User: A phenylalanine sits on a helix of my target, among charged and polar neighbours. The target is a DUF4476 domain-containing protein from Spirochaetia, possibly a single domain of it, and the binder is a nanobody.

Target sequence: MQSYMKVNSRPVARWMAVVALAMLPWLVGCNAEPNATDVTRVKDEFLHLRFQSQIQPELKGLSDGRLFQMACKRNNVQCDLVIEKLKESDPEFYKVLEPELKRN

Starting nanobody: EVQLVESGGGLVQPGGSLRLSCAASGFTFENPRLAWFRQAPGKEREGVSGIRALNGEKYYADSVKGRFTISSDNAKNTVYLQMNSLRPEDTAVYYCARPNRKRASSRQLEENMYWGKGTLVTVSS

Computed backbone of the complex, before any changes:
């Protein structure tokens, strides 16, 4: 009954468990797909930046596309994903924004 | 409904000071944004200063930096513009404004903003 295990895999098992645990915080803490709250915050930030650009010289002359990219960066989301969700959730706003997304 | 009421305009000598107030009501935003614009006779309306009231972020046109200071009293829903070292070229009707989120798809200032009635500032000897 006391078969001492010939397999000394405890160090390997602990090593693999440590690697898996180290990867878990990365997977959980990674930037996820934008949710409805993220899209709302990006849109609000964009509208603020556009308002601010009427006054602040550093923003003057920037396109709506550039301002929208800045709003995405401020909220740590991928702009392409936000734009796709806007296309569905707010198509009137998307129609106005779409031509400006291609401008420099 | 959104209402913006400016006050504090008047006649002042060059080098003098004035403090404008903008009392705002009817807000439905959690992070209201207000700004001052001005329009001199025969000129286009131009931005002067703005504030993001929730976090206190402030911005200024180059022509007024160092002379004008914007501030807010969030409890009173009021924004102030302290104007120091006034010059004759500062003479204008000063307007308080904020974005109209329901018209945000328009890039026209007369459509995408709520505007107050204005307060006249005259800087003259």
């Amino acid at each position: 009954m006391q078969s001492y295990m010939k397999v000394n895999s405890r160090p390997v098992a602990r090593w693999m468990a440590v690697v898996a645990l180290a990867m878990l915080p990365w997977l959980v803490g990674c930037n996820a797909e934008p949710n409805a709250t993220d899209v709302t915050r990006v849109k609000d930030e964009f509208l603020h930046l556009r308002f601010q650009s009427q006054i602040q010289p550093e923003l003057k002359g920037l396109s709506d596309g550039r301002l929208f990219q800045m709003a995405c960066k401020r909220n740590n989301v991928q702009c392409d994903l936000v734009i796709e969700k806007l296309k569905e959730s707010d198509p009137e706003f998307y129609k106005v924004l779409e031509p400006e997304l291609k401008r420099n | 409904e959104v209402q913006l009421v400016e006050s504090g305009g008047g006649l002042v000598q060059p080098g003098g000071s004035l403090r404008l107030s903008c009392a705002a009501s009817g807000f439905t935003f959690e992070n209201p944004r207000l700004a001052w614009f001005r329009q001199a006779p025969g000129k286009e309306r131009e931005g002067v200063s703005g504030i993001r009231a929730l976090n206190g972020e402030k911005y200024y046109a180059d022509s007024v930096k160092g002379r004008f200071t914007i501030s807010s009293d969030n409890a009173k829903n009021t924004v102030y513009l302290q104007m120091n070292s006034l010059r004759p070229e500062d003479t204008a009707v000063y307007y308080c404004a904020r974005p109209n989120r329901k018209r945000a798809s328009s890039r026209q200032l007369e459509e995408n903003m709520y505007w107050g009635k204005g307060t006249l500032v005259t800087v003259s000897s």

How do they meet?

Expert: That phenylalanine is the target's F51, touched by binder R33, A35, P99 and M113. Nearby, binder arginines pair with the target's acidic D44 and E45, while CDR3 reaches target L47, R50 and V96. Every structure and binding outcome here is predicted rather than measured. Numbering is sequential along each chain, with no antibody scheme. Each variant is compared with the template, the best design so far.

User: What does E57L, in CDR2, do to predicted affinity?

Expert: It lowers it sharply. Binder E57 only grazes target H48, Q52 and R74, yet the leucine variant cannot be placed reliably on the target. A negative charge near R74 may matter more than such light contact suggests.

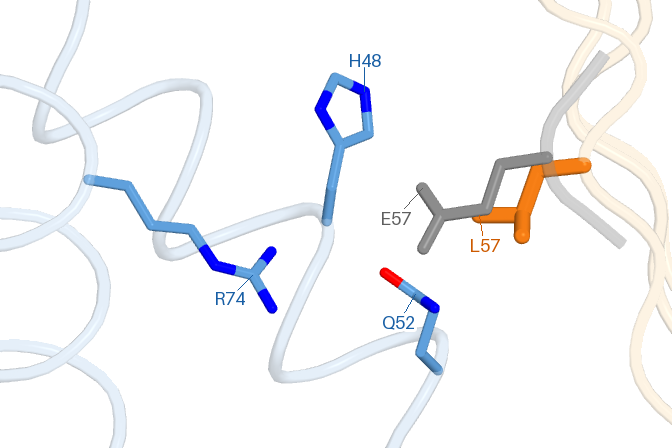
E57L beside target H48, Q52 and R74, with the old side chain gray, the new one orange and target residues blue. Here and below, any dashes link polar atoms that lie close in one sampled model; the description keeps to bonds found in a majority of the models.

User: Is L34I with A104D bad news for binding?

Expert: Neither good nor bad, as modelled. In CDR1, either side chain at 34 just brushes target F51. In CDR3, aspartate gives up the alanine's contact with target L47 and its backbone hydrogen bond to R50. Binder L109 picks up target F46, R50 and F93, perhaps compensating. The template stays.

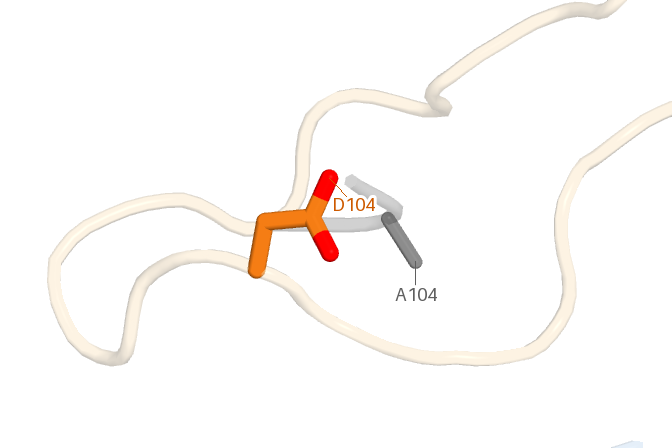
A104D, with the old binder overlaid on the new pose and no target residue near enough to draw.

User: In short, what is the expected effect of E57A?

Expert: It is expected to diminish binding. Alanine keeps none of the glutamate's light contacts, and binder R33 loses target F51. With both a small and a large nonpolar replacement faring worse, the likely missing ingredient is the carboxylate.

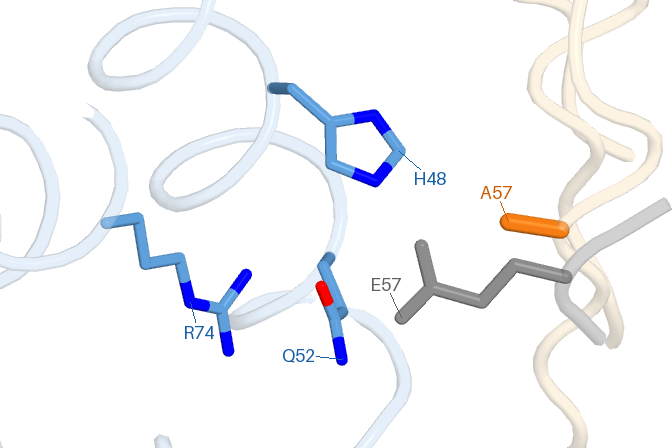
E57A with target H48, Q52 and R74.

User: Does the variant with L34M and A104L retain less affinity than the template?

Expert: No, it is predicted to retain about the same. Methionine still only skims target F51, and leucine reproduces the alanine's contacts with target L47 and R50. The extra bulk finds no new partner, while binder S105, S106 and L109 each lose contact. Neither mutation is kept.

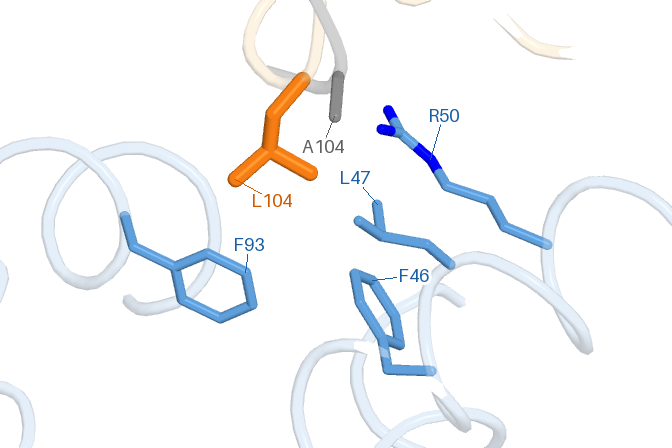
A104L with target F46, L47, R50 and F93.

User: Would M113F, in CDR3, be preferred over the template?

Expert: Yes, it is predicted to bind better, and it becomes the template. Both side chains rest against target F51, but a rigid aromatic ring plausibly fits another ring better than flexible methionine does. The pose also shifts: binder R33 leaves F51, settles against target D44 and E45, and forms a salt bridge with E45.

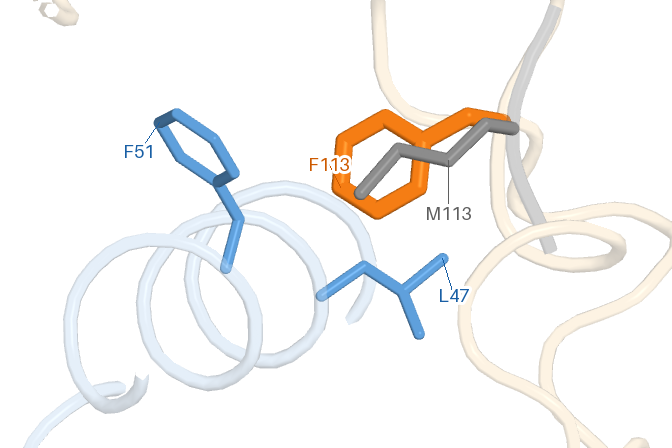
M113F with target L47 and F51, the old binder overlaid on the new pose.

User: Label G50P with R52V, both in CDR2, as gain, loss or neutral.

Expert: A predicted loss. Proline reaches target Q52, where glycine made only faint contact with H48 and F51. Valine, however, abandons the arginine's salt bridge to target E45, hydrogen bond to Q52 and contact with H48, and the pose moves. Losing those is a plausible cause, though the proline may contribute.

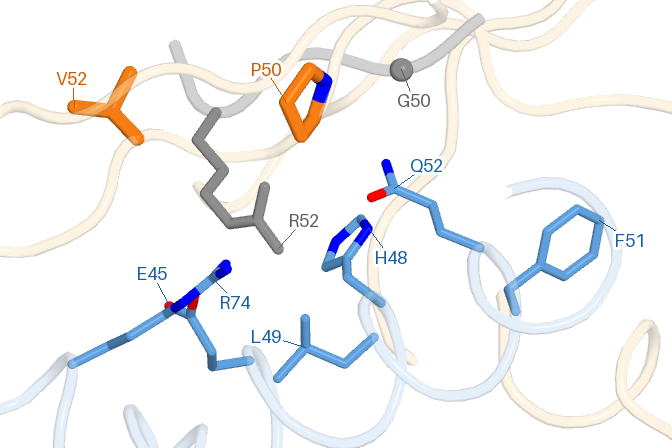
R52V and G50P with target E45, H48, L49, F51, Q52 and R74.

User: What does P99F, in CDR3, do to affinity?

Expert: It lowers it, by prediction. Phenylalanine touches target L47 just as proline does, while binder R33 and R52 lose contacts with target E45. Proline restricts the backbone, so it may help shape the base of the loop.

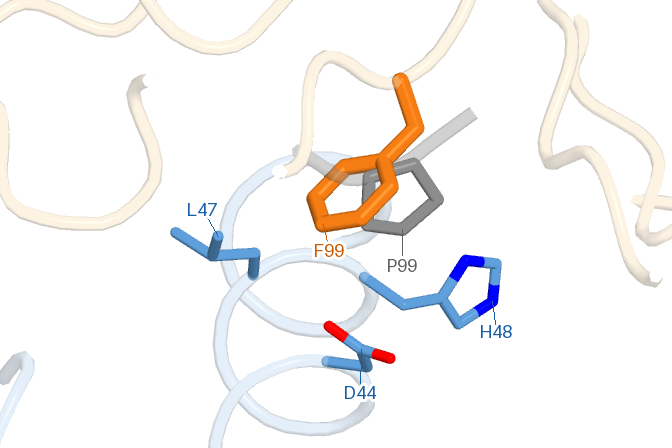
P99F with target D44, L47 and H48.

User: Is R33A with S105F bad news?

Expert: Yes, the prediction is weaker binding. Alanine in CDR1 touches target H48 and F51 but loses D44 and E45, salt bridge included. In CDR3, serine lies against target E92 and F93, whereas phenylalanine spreads across F46, R50, D64, F93 and V96. The broader contact does not carry the pair, and their separate effects are unresolved.

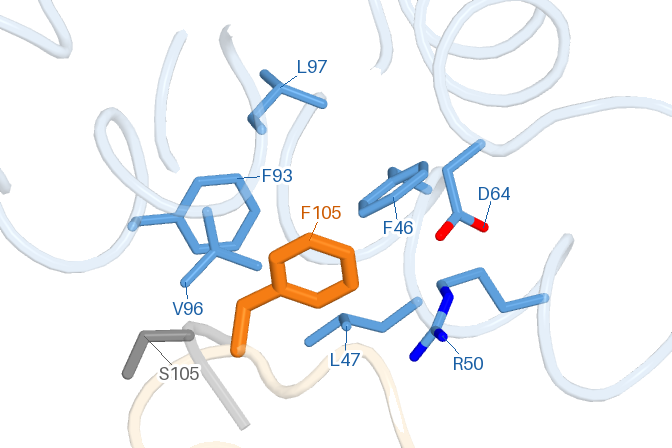
S105F with target F46, L47, R50, D64, F93, V96 and L97.

User: What is the expected effect of S105W alone?

Expert: It is expected to diminish binding. Tryptophan covers the same patch as the phenylalanine, adds target L97 and hydrogen-bonds to the backbone of F93. But the pose shifts, and binder R33 and R52 lose close contact with the target's D44 and E45 patch. Bulk here may fill one area at the expense of another.

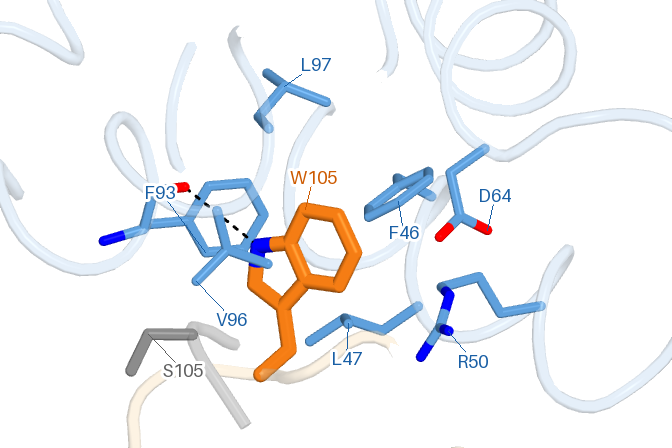
S105W with target F46, L47, R50, D64, F93, V96 and L97.

User: Does the A104V variant retain less affinity than the template?

Expert: Yes, it is predicted to retain less. Alanine touches target L47 and F93, while valine keeps only F93. The binder moves, again loosening R33 and R52 from the acidic patch. The branched side chain seems to fit poorly in this template.

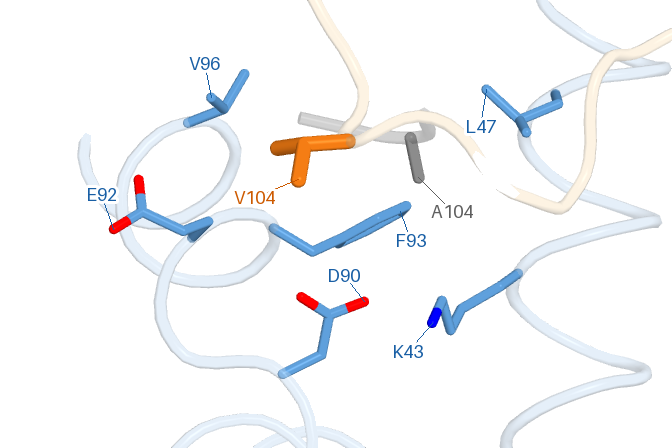
A104V with target K43, L47, D90, E92, F93 and V96.

User: Would R52K with R107F be preferred?

Expert: No, the template is predicted to bind far better. Lysine preserves the salt bridge to target E45 and contact with H48, but not the hydrogen bond to Q52. In CDR3, phenylalanine keeps target V96 and adds E100, but the backbone hydrogen bond to R50 goes. Binder E57 also loses a salt bridge with target R74. Either mutation could be responsible.

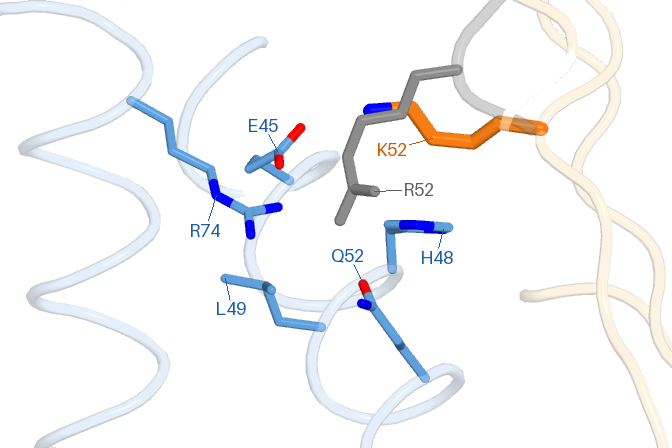
R52K with target E45, H48, L49, Q52 and R74.

User: Is Y59K, in CDR2, a gain, a loss or neutral?

Expert: A large predicted loss. Tyrosine hydrogen-bonds to target H48 and lies along H48, F51, Q52, I55 and Q56. Lysine keeps only the glutamines. A thin, charged chain probably cannot replace a broad ring over this partly nonpolar surface.

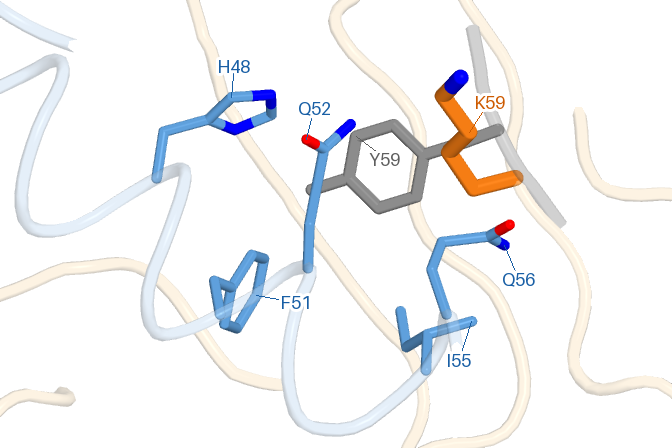
Y59K with target H48, F51, Q52, I55 and Q56.

User: What does S106V, in CDR3, do to affinity?

Expert: It lowers predicted affinity greatly. Serine hardly meets target R50, whereas valine reaches F46, F93 and V96 and makes a backbone hydrogen bond to R50. The pose shifts, and binder R33 and R52 lose close contacts at the acidic patch, although R33 gains a salt bridge to target D44. The contacts do not explain so large a drop.

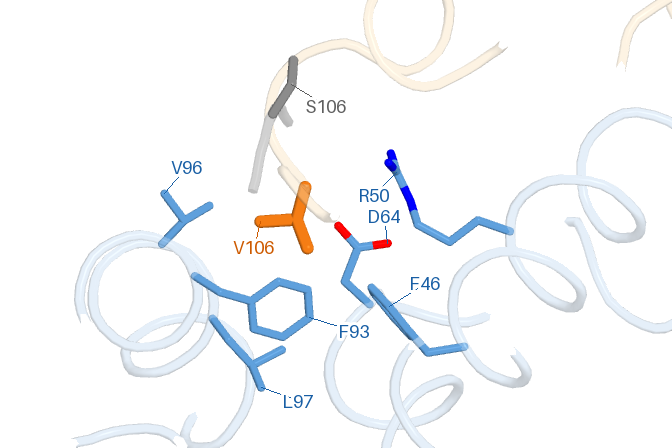
S106V with target F46, R50, D64, F93, V96 and L97, the old binder overlaid on the new pose.

User: Is R33Y with A104V bad news?

Expert: No, it is very good news in the prediction, and this pair joins M113F in the template. Tyrosine covers target D44, E45 and H48 as arginine did, with a hydrogen bond to E45 replacing the salt bridge. Valine now keeps target L47 and F93 and adds K43 and F46, while binder S105 hydrogen-bonds to the backbone of target F93. Since A104V alone fares worse, the gain presumably comes from the tyrosine or from the combination. No variant tests R33Y alone.

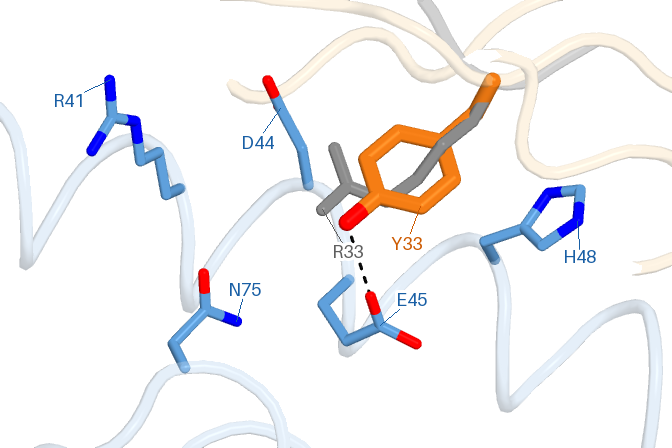
R33Y with target R41, D44, E45, H48 and N75.

User: What is the expected effect of Y33P?

Expert: It is expected to diminish binding. Proline touches target H48 and F51 but leaves D44 and E45, much as alanine did. The pose changes, and binder Y59 loses target H48. Position 33 appears to need a long side chain that can donate a hydrogen bond to E45.

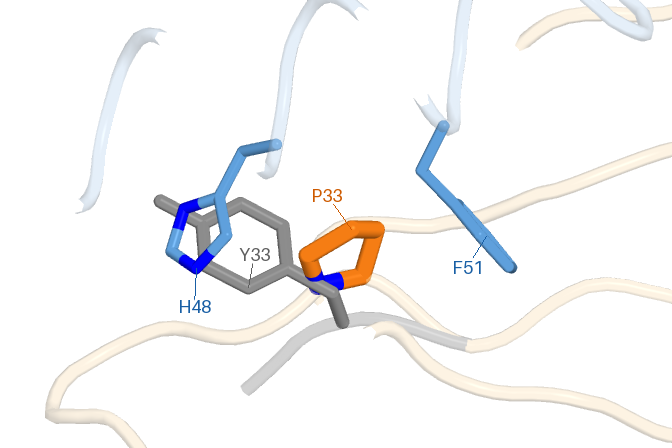
Y33P with target H48 and F51, the old binder overlaid on the new pose.

User: Does the variant with N100R and N112I, both in CDR3, retain less affinity?

Expert: Yes, far less, as computed. Binder N100 only grazes target L47, while N112 rests on L47 and hydrogen-bonds to R50. Neither replacement holds a stable contact, and in the shifted pose binder Y33 leaves target D44 and E45. Isoleucine cannot make that side-chain hydrogen bond, but the arginine may share the blame.

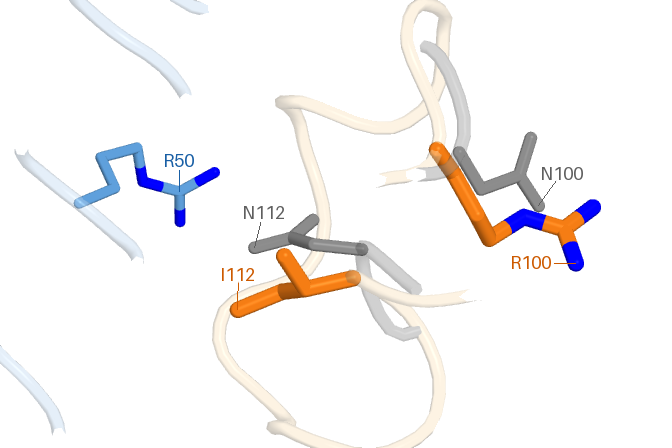
N112I and N100R with target R50, the old binder overlaid on the new pose.

User: Would Y59N with N112E be preferred?

Expert: No, the template is predicted to bind far better. Asparagine at 59, like lysine, keeps only target Q52 and Q56. Glutamate at 112 forms a salt bridge with target R50 but gives up L47, and binder Y33 loses target E45 as the pose moves. The earlier Y59K result makes the missing ring a likely contributor, while the effect of N112E remains unclear.

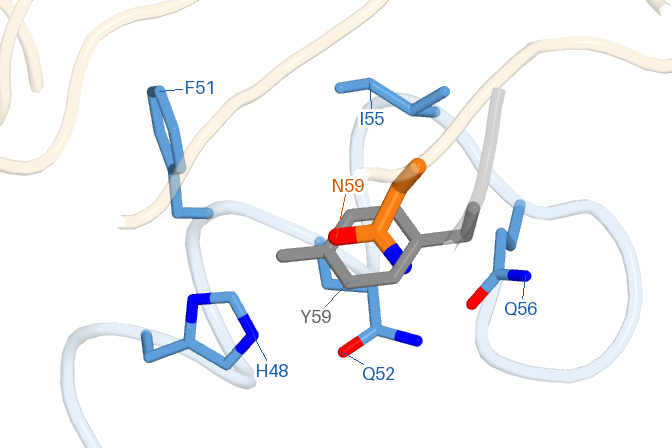
Y59N with target H48, F51, Q52, I55 and Q56.

User: Label N31T with R107F as gain, loss or neutral.

Expert: A large predicted loss. In CDR1, either residue at 31 merely brushes target D44. In this template, binder R107 forms salt bridges with target D64 and E100. Phenylalanine keeps the backbone hydrogen bond to target R50 and spreads over F46, F93, V96 and L97, but cannot pair with the acids. Both variants containing R107F fare far worse, which points toward arginine here, though neither isolates it.

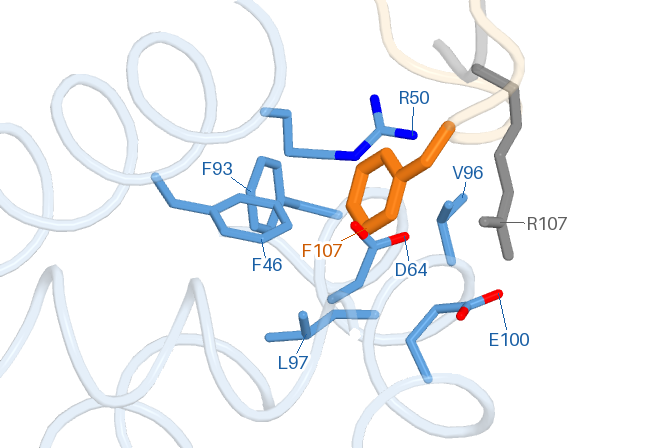
R107F with target F46, R50, D64, F93, V96, L97 and E100.

User: Which design is best overall?

Expert: The one carrying R33Y, A104V and M113F. It is predicted to bind far better than the starting nanobody, with a confidently modelled interface.

Final sequence: EVQLVESGGGLVQPGGSLRLSCAASGFTFENPYLAWFRQAPGKEREGVSGIRALNGEKYYADSVKGRFTISSDNAKNTVYLQMNSLRPEDTAVYYCARPNRKRVSSRQLEENFYWGKGTLVTVSS

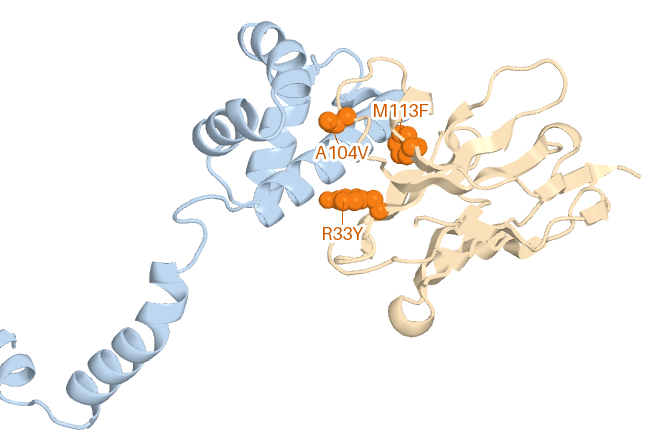
The whole final complex, with the target pale blue, the binder pale orange and the side chains that differ from the start as orange spheres.

User: So what does this target want from a binder?

Expert: The predictions favor aromatic rings along the target's central helix: binder F113 against target F51, Y59 across H48 to Q56, and Y33 over D44, E45 and H48. Around them they favor matched charges, with binder R52 at target E45, E57 at R74, and R107 at D64 and E100. Binder R101 also pairs with target D44, though no variant tests it.

In CDR3, the favored design keeps P99 and N112 against target L47, with N112 hydrogen-bonding to R50, and small serines at 105 and 106. Binder V104 fits between target K43, F46, L47 and F93, but is favored only in the company of Y33.

The predictions argue against removing the acid at 57, the ring at 59 or the long reach at 33, and against nonpolar bulk at 99 or 105 to 107. The target's F46, F93 and V96 patch looks inviting, but variants that fill it from 105 to 107 fare worse, often while loosening the binder's hold on D44 and E45.